Designing a nanobody against a DUF1653 domain-containing protein

The chemical problem at this site is to cover exposed hydrophobic side chains while also satisfying the charges and backbone groups scattered among them. The target, a DUF1653 domain-containing protein, presents strands and loops that mix aromatic rings, glycines and basic residues beside an acidic tail. The binder is a 120-residue nanobody. All structures and changes in binding here are computed, and none is measured.

Target sequence: MQQSLKPGIYQHYKGGKYQVHHIATHSETGELMVVYQTLYGNFDFWVRPLSMFCEHVTVDDVATPRFKYICEPDA

Starting nanobody: QVQLQESGGGLVQAGGSLRLSCAASGSTSSIDIMGWYRQAPGKEREQVAGIARRGTKMYADSVKGRFTISRDNDTVYLQMNSLKPEDTAVYYCAAEVFDYGRYGERKLYWGQGTQVTVSS

Structure prediction before any mutation:
Amino acid sequence: MQQSLKPGIYQHYKGGKYQVHHIATHSETGELMVVYQTLYGNFDFWVRPLSMFCEHVTVDDVATPRFKYICEPDA
Amino acid sequence: QVQLQESGGGLVQAGGSLRLSCAASGSTSSIDIMGWYRQAPGKEREQVAGIARRGTKMYADSVKGRFTISRDNDTVYLQMNSLKPEDTAVYYCAAEVFDYGRYGERKLYWGQGTQVTVSS
């Protein structure tokens, strides 16, 4: 399992765009969590297990990343 | 619900500059990201640049350092410097509206497209 993830802008296969900021450790379980922020709505911070963030899904018979890296944000 | 009007394309020599503009009208308060995509003949449409409502800017690696996106109210601009023949494409303004669900399902609105041709 990859224990790092490149920070930057990612797109969910359904279209949503997010900024990935950090990988955090869940203090109770030790699970690695991706900390990411919506680029829409209220720009909320969300978390998701690293393994789930990095999964592939099948879309029209094509293996597709659930979240695809797009670029670095411009500061 | 959202209408987009681009302008500013044209023919330019390599190394030159162009500035594209895109004015949004209609339900513009719902737009989360505005930006530019481009499509060259025989290729898929690709994102060139985008700007989120709170100012986060996004650029394709191929244009980073050469192109600058900016926003003034409901109008976005793409300043394109140091143009290369590889930048030749139809450039489309895009408005992205996301549902506030768990995955942000995206609805895209497109402009009519403006041709940018960069000659050597």
């Amino acid at each position: 399992m990859q224990q790092s993830l490149k920070p930057g802008i990612y797109q969910h296969y359904k279209g949503g765009k997010y900024q990935v900021h950090h990988i955090a450790t869940h203090s109770e379980t030790g699970e690695l969590m991706v900390v990411y922020q919506t680029l829409y709505g209220n720009f909320d911070f969300w978390v998701r297990p690293l393994s789930m963030f990095c999964e592939h899904v099948t879309v029209d018979d094509v293996a597709t990343p659930r979240f695809k890296y797009i670029c670095e944000p411009d500061a | 619900q959202v209408q987009l009007q681009e302008s500013g394309g044209g023919l330019v020599q390599a190394g030159g500059s162009l500035r594209l503009s895109c004015a949004a009208s209609g339900s513009t308060s719902s737009i989360d990201i505005m930006g530019w995509y481009r499509q060259a003949p025989g290729k898929e449409r690709e994102q060139v640049a985008g700007i989120a409502r709170r100012g986060t800017k996004m650029y394709a690696d191929s244009v980073k350092g050469r192109f600058t996106i900016s926003r003034d109210n409901d109008t976005v601009y793409l300043q394109m410097n140091s143009l290369k023949p590889e930048d030749t494409a139809v450039y489309y303004c895009a408005a992205e509206v996301f549902d506030y669900g768990r995955y942000g399902e995206r609805k895209l609105y497109w402009g009519q497209g403006t041709q940018v041709t960069v000659s050597s």

Numbering runs sequentially along each chain, with no antibody convention applied. At the start, the binder's CDR1 touches target K17, Y40 and G41, while CDR2 spans target I9, the L39–F43 loop and the tail. CDR3 follows target H12–Y18 and also reaches Y40. Every replacement is in the binder, and each mutant is built on and compared with the current lead, the best design so far.

Mutant 1. A52V is predicted to behave as an improved binder. This CDR2 alanine only grazes target L39 and F43, whereas valine rests against both, so the extra methyl groups probably fill a small hydrophobic gap. Nearby, binder R54 gains a hydrogen bond to target Q37, and binder T56 meets target P73. This becomes the current lead.

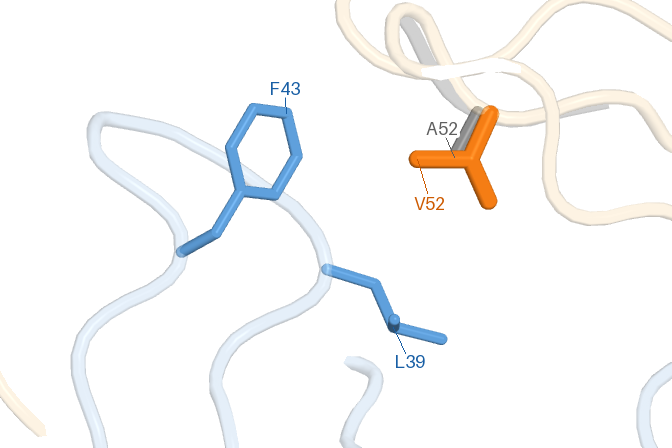
A52V beside target L39 and F43, with the old side chain gray, the new one orange and target residues blue. Here and below, any dashes link polar atoms that lie close in one sampled model; the text follows the consensus of the predictions, so the two can differ.

Mutant 2. Against the target, R106I makes for a better binder in the model. Both side chains lie on target G15, but the CDR3 arginine also puts a positive charge near target K17. Relief of that repulsion plausibly outweighs the losses elsewhere, including the hydrogen bond from binder Q47 to K17. Binder M58 now contacts that lysine too. I106 is carried forward.

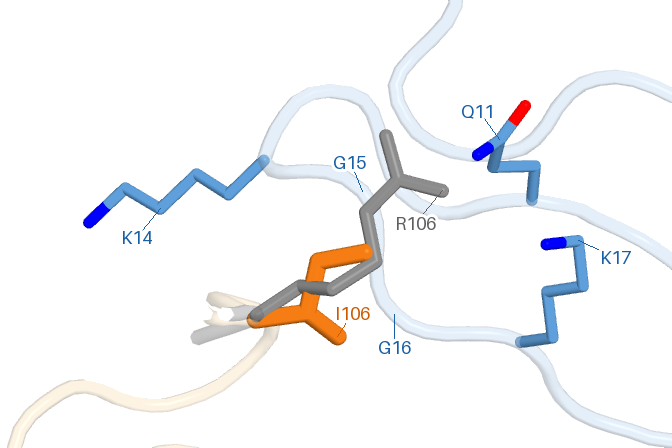
R106I with target K14, G15, G16 and K17.

Mutant 3. With Y100R, the binder's predicted hold on the target is about the same. In the current lead this CDR3 tyrosine just brushes target G41, and arginine finds no lasting partner, so there seems little to lose. Y100 stays.

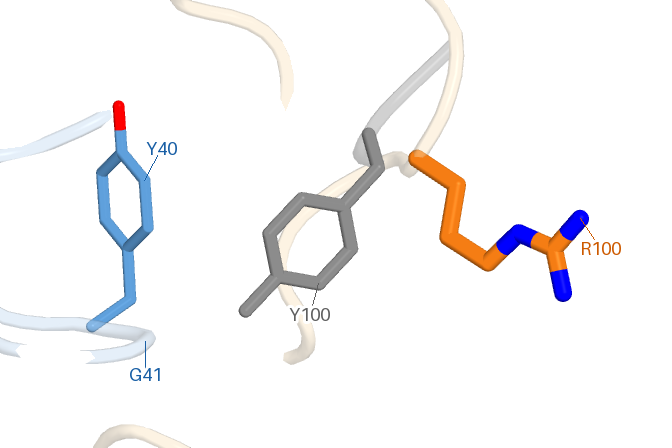
Y100R with target Y40 and G41.

Mutant 4. G104S leaves the modelled binder neither more nor less potent at binding. Serine preserves the CDR3 main-chain hydrogen bond to target G16, touches target H12 and hydrogen-bonds to target Y18. The added contacts bring no evident benefit, perhaps because the hydroxyl gives up water to make them. Glycine is retained.

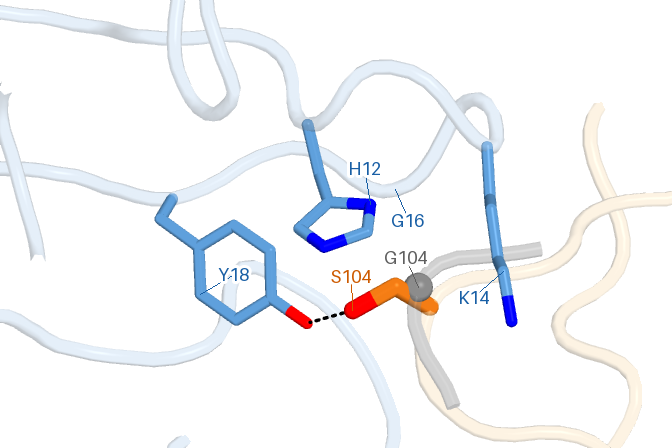
G104S with target H12, G16 and Y18.

Mutant 5. V52F/T56S falls far short of the current lead in predicted binding. In CDR2, phenylalanine keeps target L39 but loses F43, while serine leaves target P73 and only skims D74. Binder R53 also loses its hydrogen bond to the target G41 backbone. A ring too bulky for the valine's space could explain this, although the pair cannot be separated here. Neither is kept.

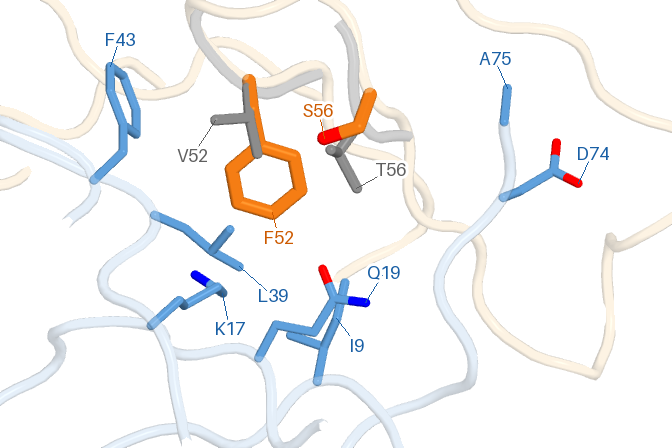
V52F/T56S with target L39, F43 and D74.

Mutant 6. Y103E/E105A strengthens computed binding. The CDR3 tyrosine lies against target H12 and W46 and hydrogen-bonds to target Y36 and R48. Glutamate trades all this for a salt bridge to R48. At binder position 105, alanine touches target K14 just as glutamate does. The new ion pair is a tempting explanation, but this mutant alone cannot assign the gain. Both replacements enter the current lead.

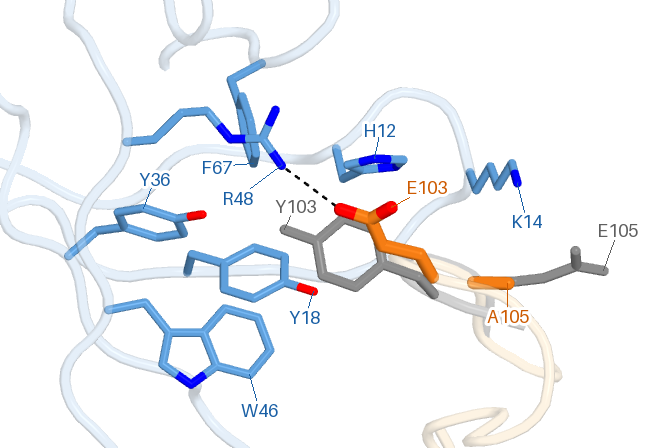
Y103E/E105A with target H12, K14, Y36, W46 and R48.

Mutant 7. Y59G behaves as a compromised binder in the prediction. The CDR2 tyrosine leans on D74 in the target's tail, whereas glycine manages only a glancing contact with target C71. Removing the ring probably costs packing and may loosen the binder's own strand. Y59 stays.

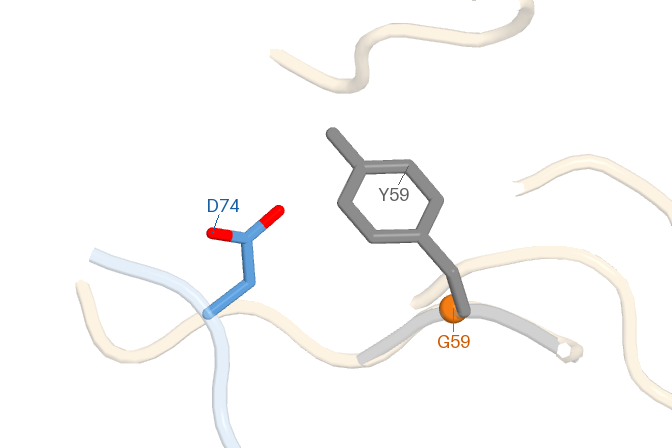
Y59G with target D74.

Mutant 8. V52W is expected to make a much worse binder. Tryptophan reaches beyond target L39 to I9 and K17, and even hydrogen-bonds to the L39 backbone. However, binder R53 loses target G41 and F43, and binder M58 loses target I9. The indole appears to win its contacts by displacing its neighbours, so valine remains.

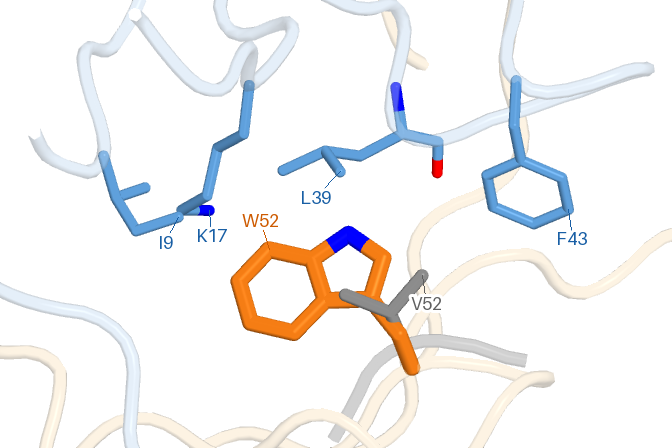
V52W with target I9, K17, L39 and F43.

Mutant 9. In the T56M variant, the modelled grip is essentially unchanged. Threonine touches target P73, and the longer methionine adds target I9 and L39. Since binder M58 gives up I9 at the same time, CDR2 may simply be sharing out the same hydrophobic surface differently. The lead keeps T56.

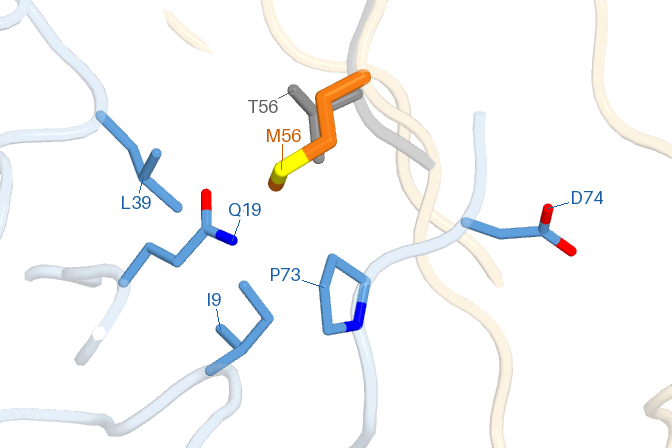
T56M with target I9, L39 and P73.

Mutant 10. E103Y renders the binder about equally potent by prediction. The salt bridge to target R48 gives way to ring contacts with target H12, W46 and F67, plus hydrogen bonds to Y36 and R48. This corner apparently accepts either chemistry. Because restoring tyrosine costs nothing evident, E105A is the likelier source of the gain in mutant 6, though its contacts do not show why. E103 stays.

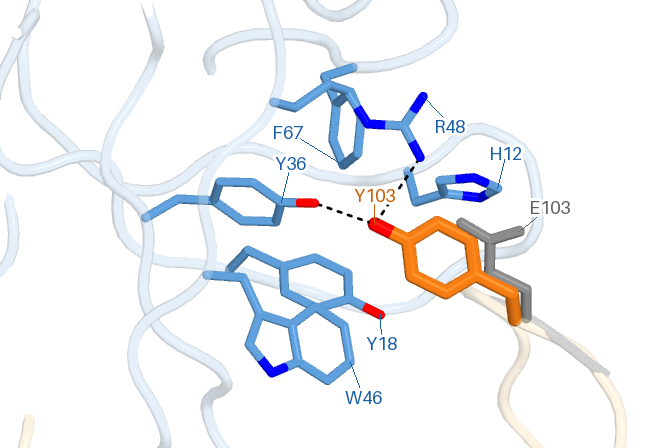
E103Y with target H12, Y36, W46, R48 and F67.

Mutant 11. R53K matches the current lead in computed binding. The CDR2 arginine hydrogen-bonds to the target G41 backbone and lies on F43, while lysine hardly reaches F43. Those contacts therefore look dispensable, at least with the charge conserved, although a salt bridge gained between binder K64 and target E72 may compensate. The replacement is not adopted.

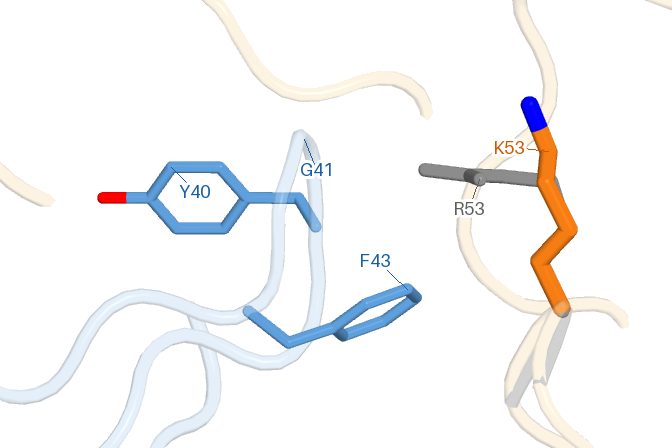
R53K with target G41 and F43.

Mutant 12. D32E weakens predicted binding. In CDR1, glutamate keeps the aspartate's contact with target Y40 and adds a hydrogen bond to the G41 backbone, but binder Y100 loses Y40. The longer side chain may crowd this turn, though the contacts give no decisive explanation. D32 stays.

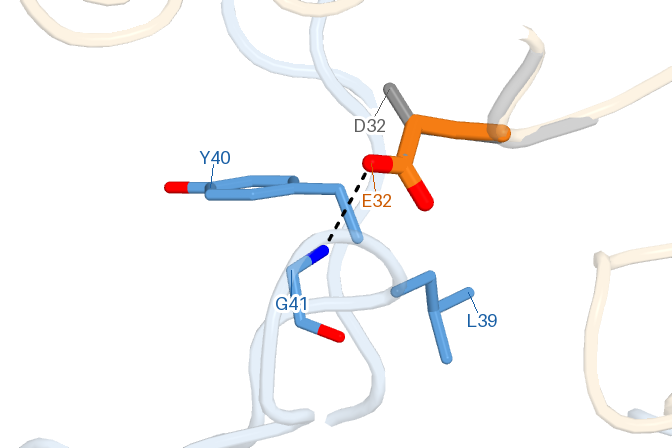
D32E with target Y40 and G41.

Mutant 13. R53S/R54L is modelled as a poorer binder. Serine loses the hydrogen bond to target G41 and most of the contact with F43. Leucine still covers F43 but cannot reproduce the arginine's hydrogen bond to target Q37. Lysine at 53 gives up similar contacts without penalty, so the cost may lie at 54 or in removing positive charge from CDR2. Both arginines remain.

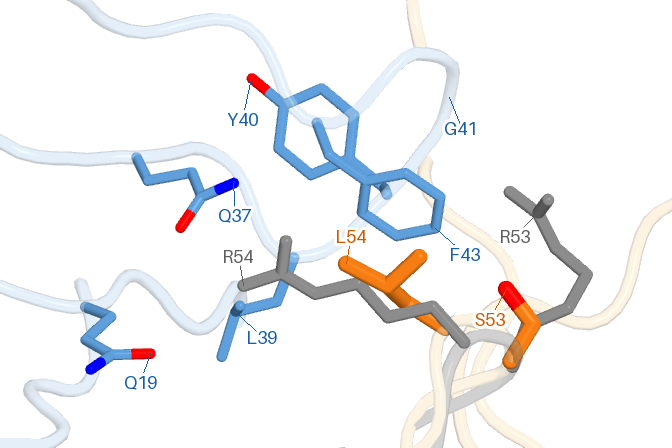
R53S/R54L with target Q37, G41 and F43.

Mutant 14. R54K/Y100E makes for a roughly unchanged binder in the calculation. Lysine stays on target F43 without bonding to Q37, and glutamate abandons the tyrosine's contacts with target Y40 and G41. Gains elsewhere, including a hydrogen bond from binder D32 to the G41 backbone, may offset this. Neither the Q37 bond nor the ring at 100 seems essential, and the lead is unaltered.

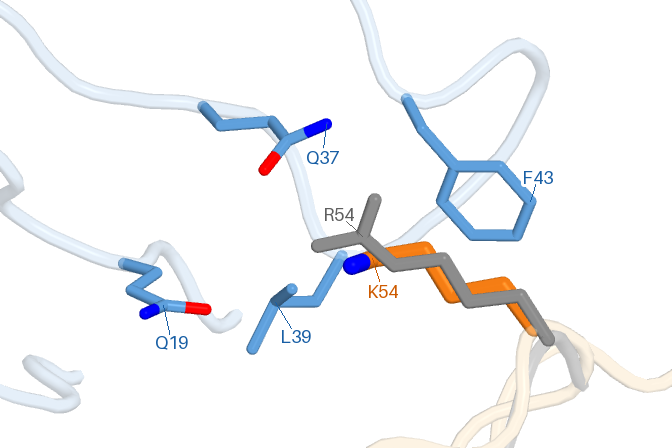
R54K with target Q37 and F43.

Mutant 15. With D32E/V52L, the predicted hold on the target is far weaker. Glutamate still touches target Y40 and leucine still touches target L39, but binder R53 slips off target F43. D32E alone carries a smaller penalty, which suggests that even leucine fits poorly at 52. Both are discarded.

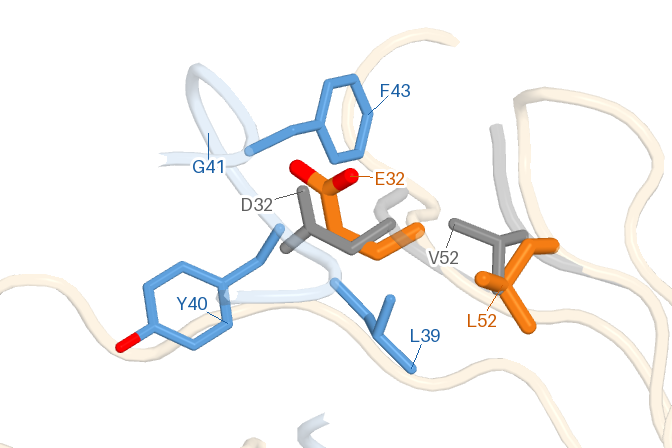
D32E/V52L with target L39, Y40 and F43.

Mutant 16. V52T leaves expected binding about where it is. Threonine has nearly the shape of valine and contacts target L39 and F43. Binder R53 loses target G41 and F43, while binder R54 picks up the target N42 backbone. Size and branching seem to matter more at 52 than strict hydrophobicity. Valine is retained.

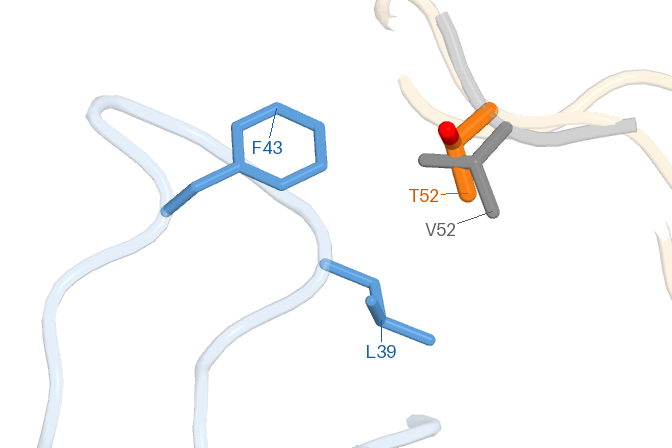
V52T with target L39 and F43.

Mutant 17. M58N/I106F ranks far below the current lead in predicted binding. In the lead, the CDR2 methionine nestles among target I9, K17 and C71, while the CDR3 isoleucine rests on target G15 and makes a main-chain hydrogen bond to K14. The mutant cannot be placed reliably on the target, so its contacts are unknown. Either a polar amide on the hydrophobic patch or a bulky ring beside G15 could be responsible. Neither goes forward.

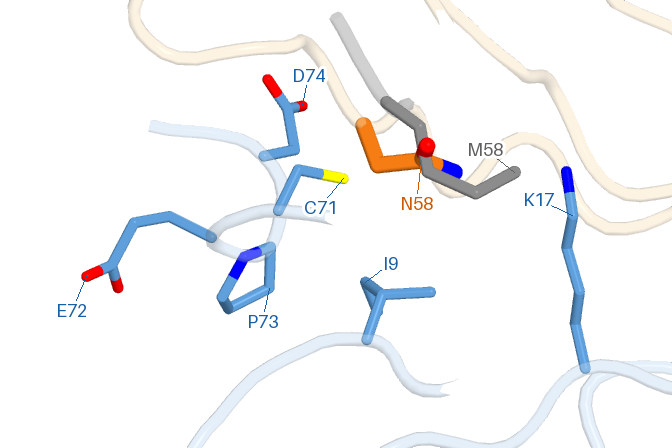
M58N with target I9, K17 and C71.

Mutant 18. F98Y/A105V is predicted to strengthen binding. In CDR3, tyrosine keeps the phenylalanine's contact with target Y40, reaches G16 and hydrogen-bonds to the K17 backbone. Valine, like alanine, sits against target K14. Around them, binder I33 shifts from target K17 to L39, binder E103 gains target H12, and binder R53 releases target G41 and F43. The new hydrogen bond and a larger nonpolar surface against K14 are both plausible contributors. The pair becomes the current lead.

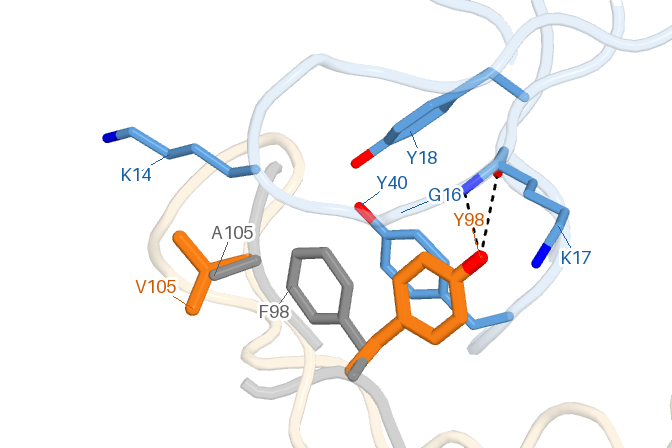
F98Y/A105V with target K14, G16, K17 and Y40.

Mutant 19. Y98D/Y100Q behaves as a weaker binder in the model. Aspartate touches target Y40 and G41 but loses G16 and the hydrogen bond to K17. Glutamine keeps none of the other tyrosine's contacts with Y40 and G41, and binder E103 loses target H12 and Y36. Since earlier leads tolerate replacements at 100, suspicion falls on 98, though it is not tested alone. Both tyrosines stay.

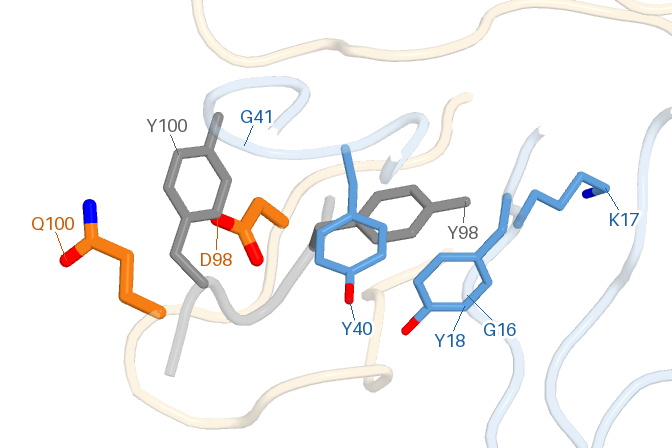
Y98D/Y100Q with target G16, K17, Y40 and G41.

The best design overall is mutant 18, which differs from the start by A52V/F98Y/Y103E/E105V/R106I. Its interface is modelled with confidence, and its predicted binding is far better than that of the starting nanobody.

Final nanobody: QVQLQESGGGLVQAGGSLRLSCAASGSTSSIDIMGWYRQAPGKEREQVAGIVRRGTKMYADSVKGRFTISRDNDTVYLQMNSLKPEDTAVYYCAAEVYDYGREGVIKLYWGQGTQVTVSS

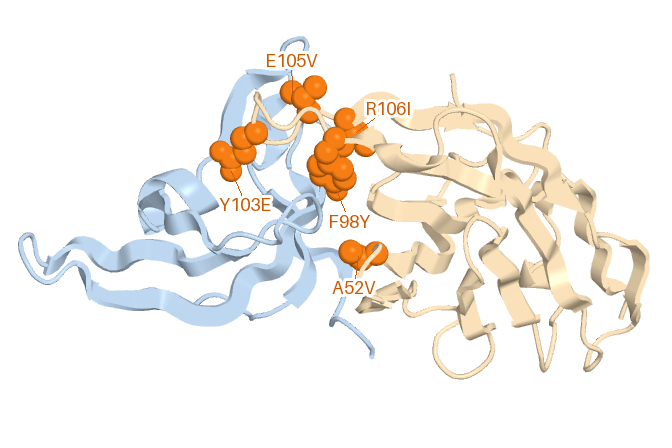
The whole final complex, with the target pale blue, the binder pale orange and side chains that differ from the start as orange spheres.

On the CDR2 side, the predictions favor a compact, β-branched residue at binder position 52, valine or threonine, against target L39. They also favor keeping binder Y59 on target D74 and, less certainly, M58 over target I9, K17 and C71. Long basic side chains suit binder positions 53 and 54 near target F43, and in CDR1 aspartate is preferred to glutamate at 32.

In CDR3, the favored arrangement has tyrosine at 98 reaching from target Y40 to the K17 backbone, a small nonpolar residue at 105 against target K14, and isoleucine at 106 on target G15. Binder E96 pairs with target K17 and binder G104 bonds to the target G16 backbone in both the starting and final models. Position 103 can meet target R48 with either glutamate or tyrosine, while 56 and 100 appear permissive.

The predictions argue against anything bulkier than valine at 52, a positive charge at 106 near target K17, and stripping the ring from 59. They also disfavor losing both basic residues at 53 and 54, both tyrosines at 98 and 100, or M58 and I106 together. On this surface, an added contact is no guarantee of better predicted binding, especially when it displaces a neighbour.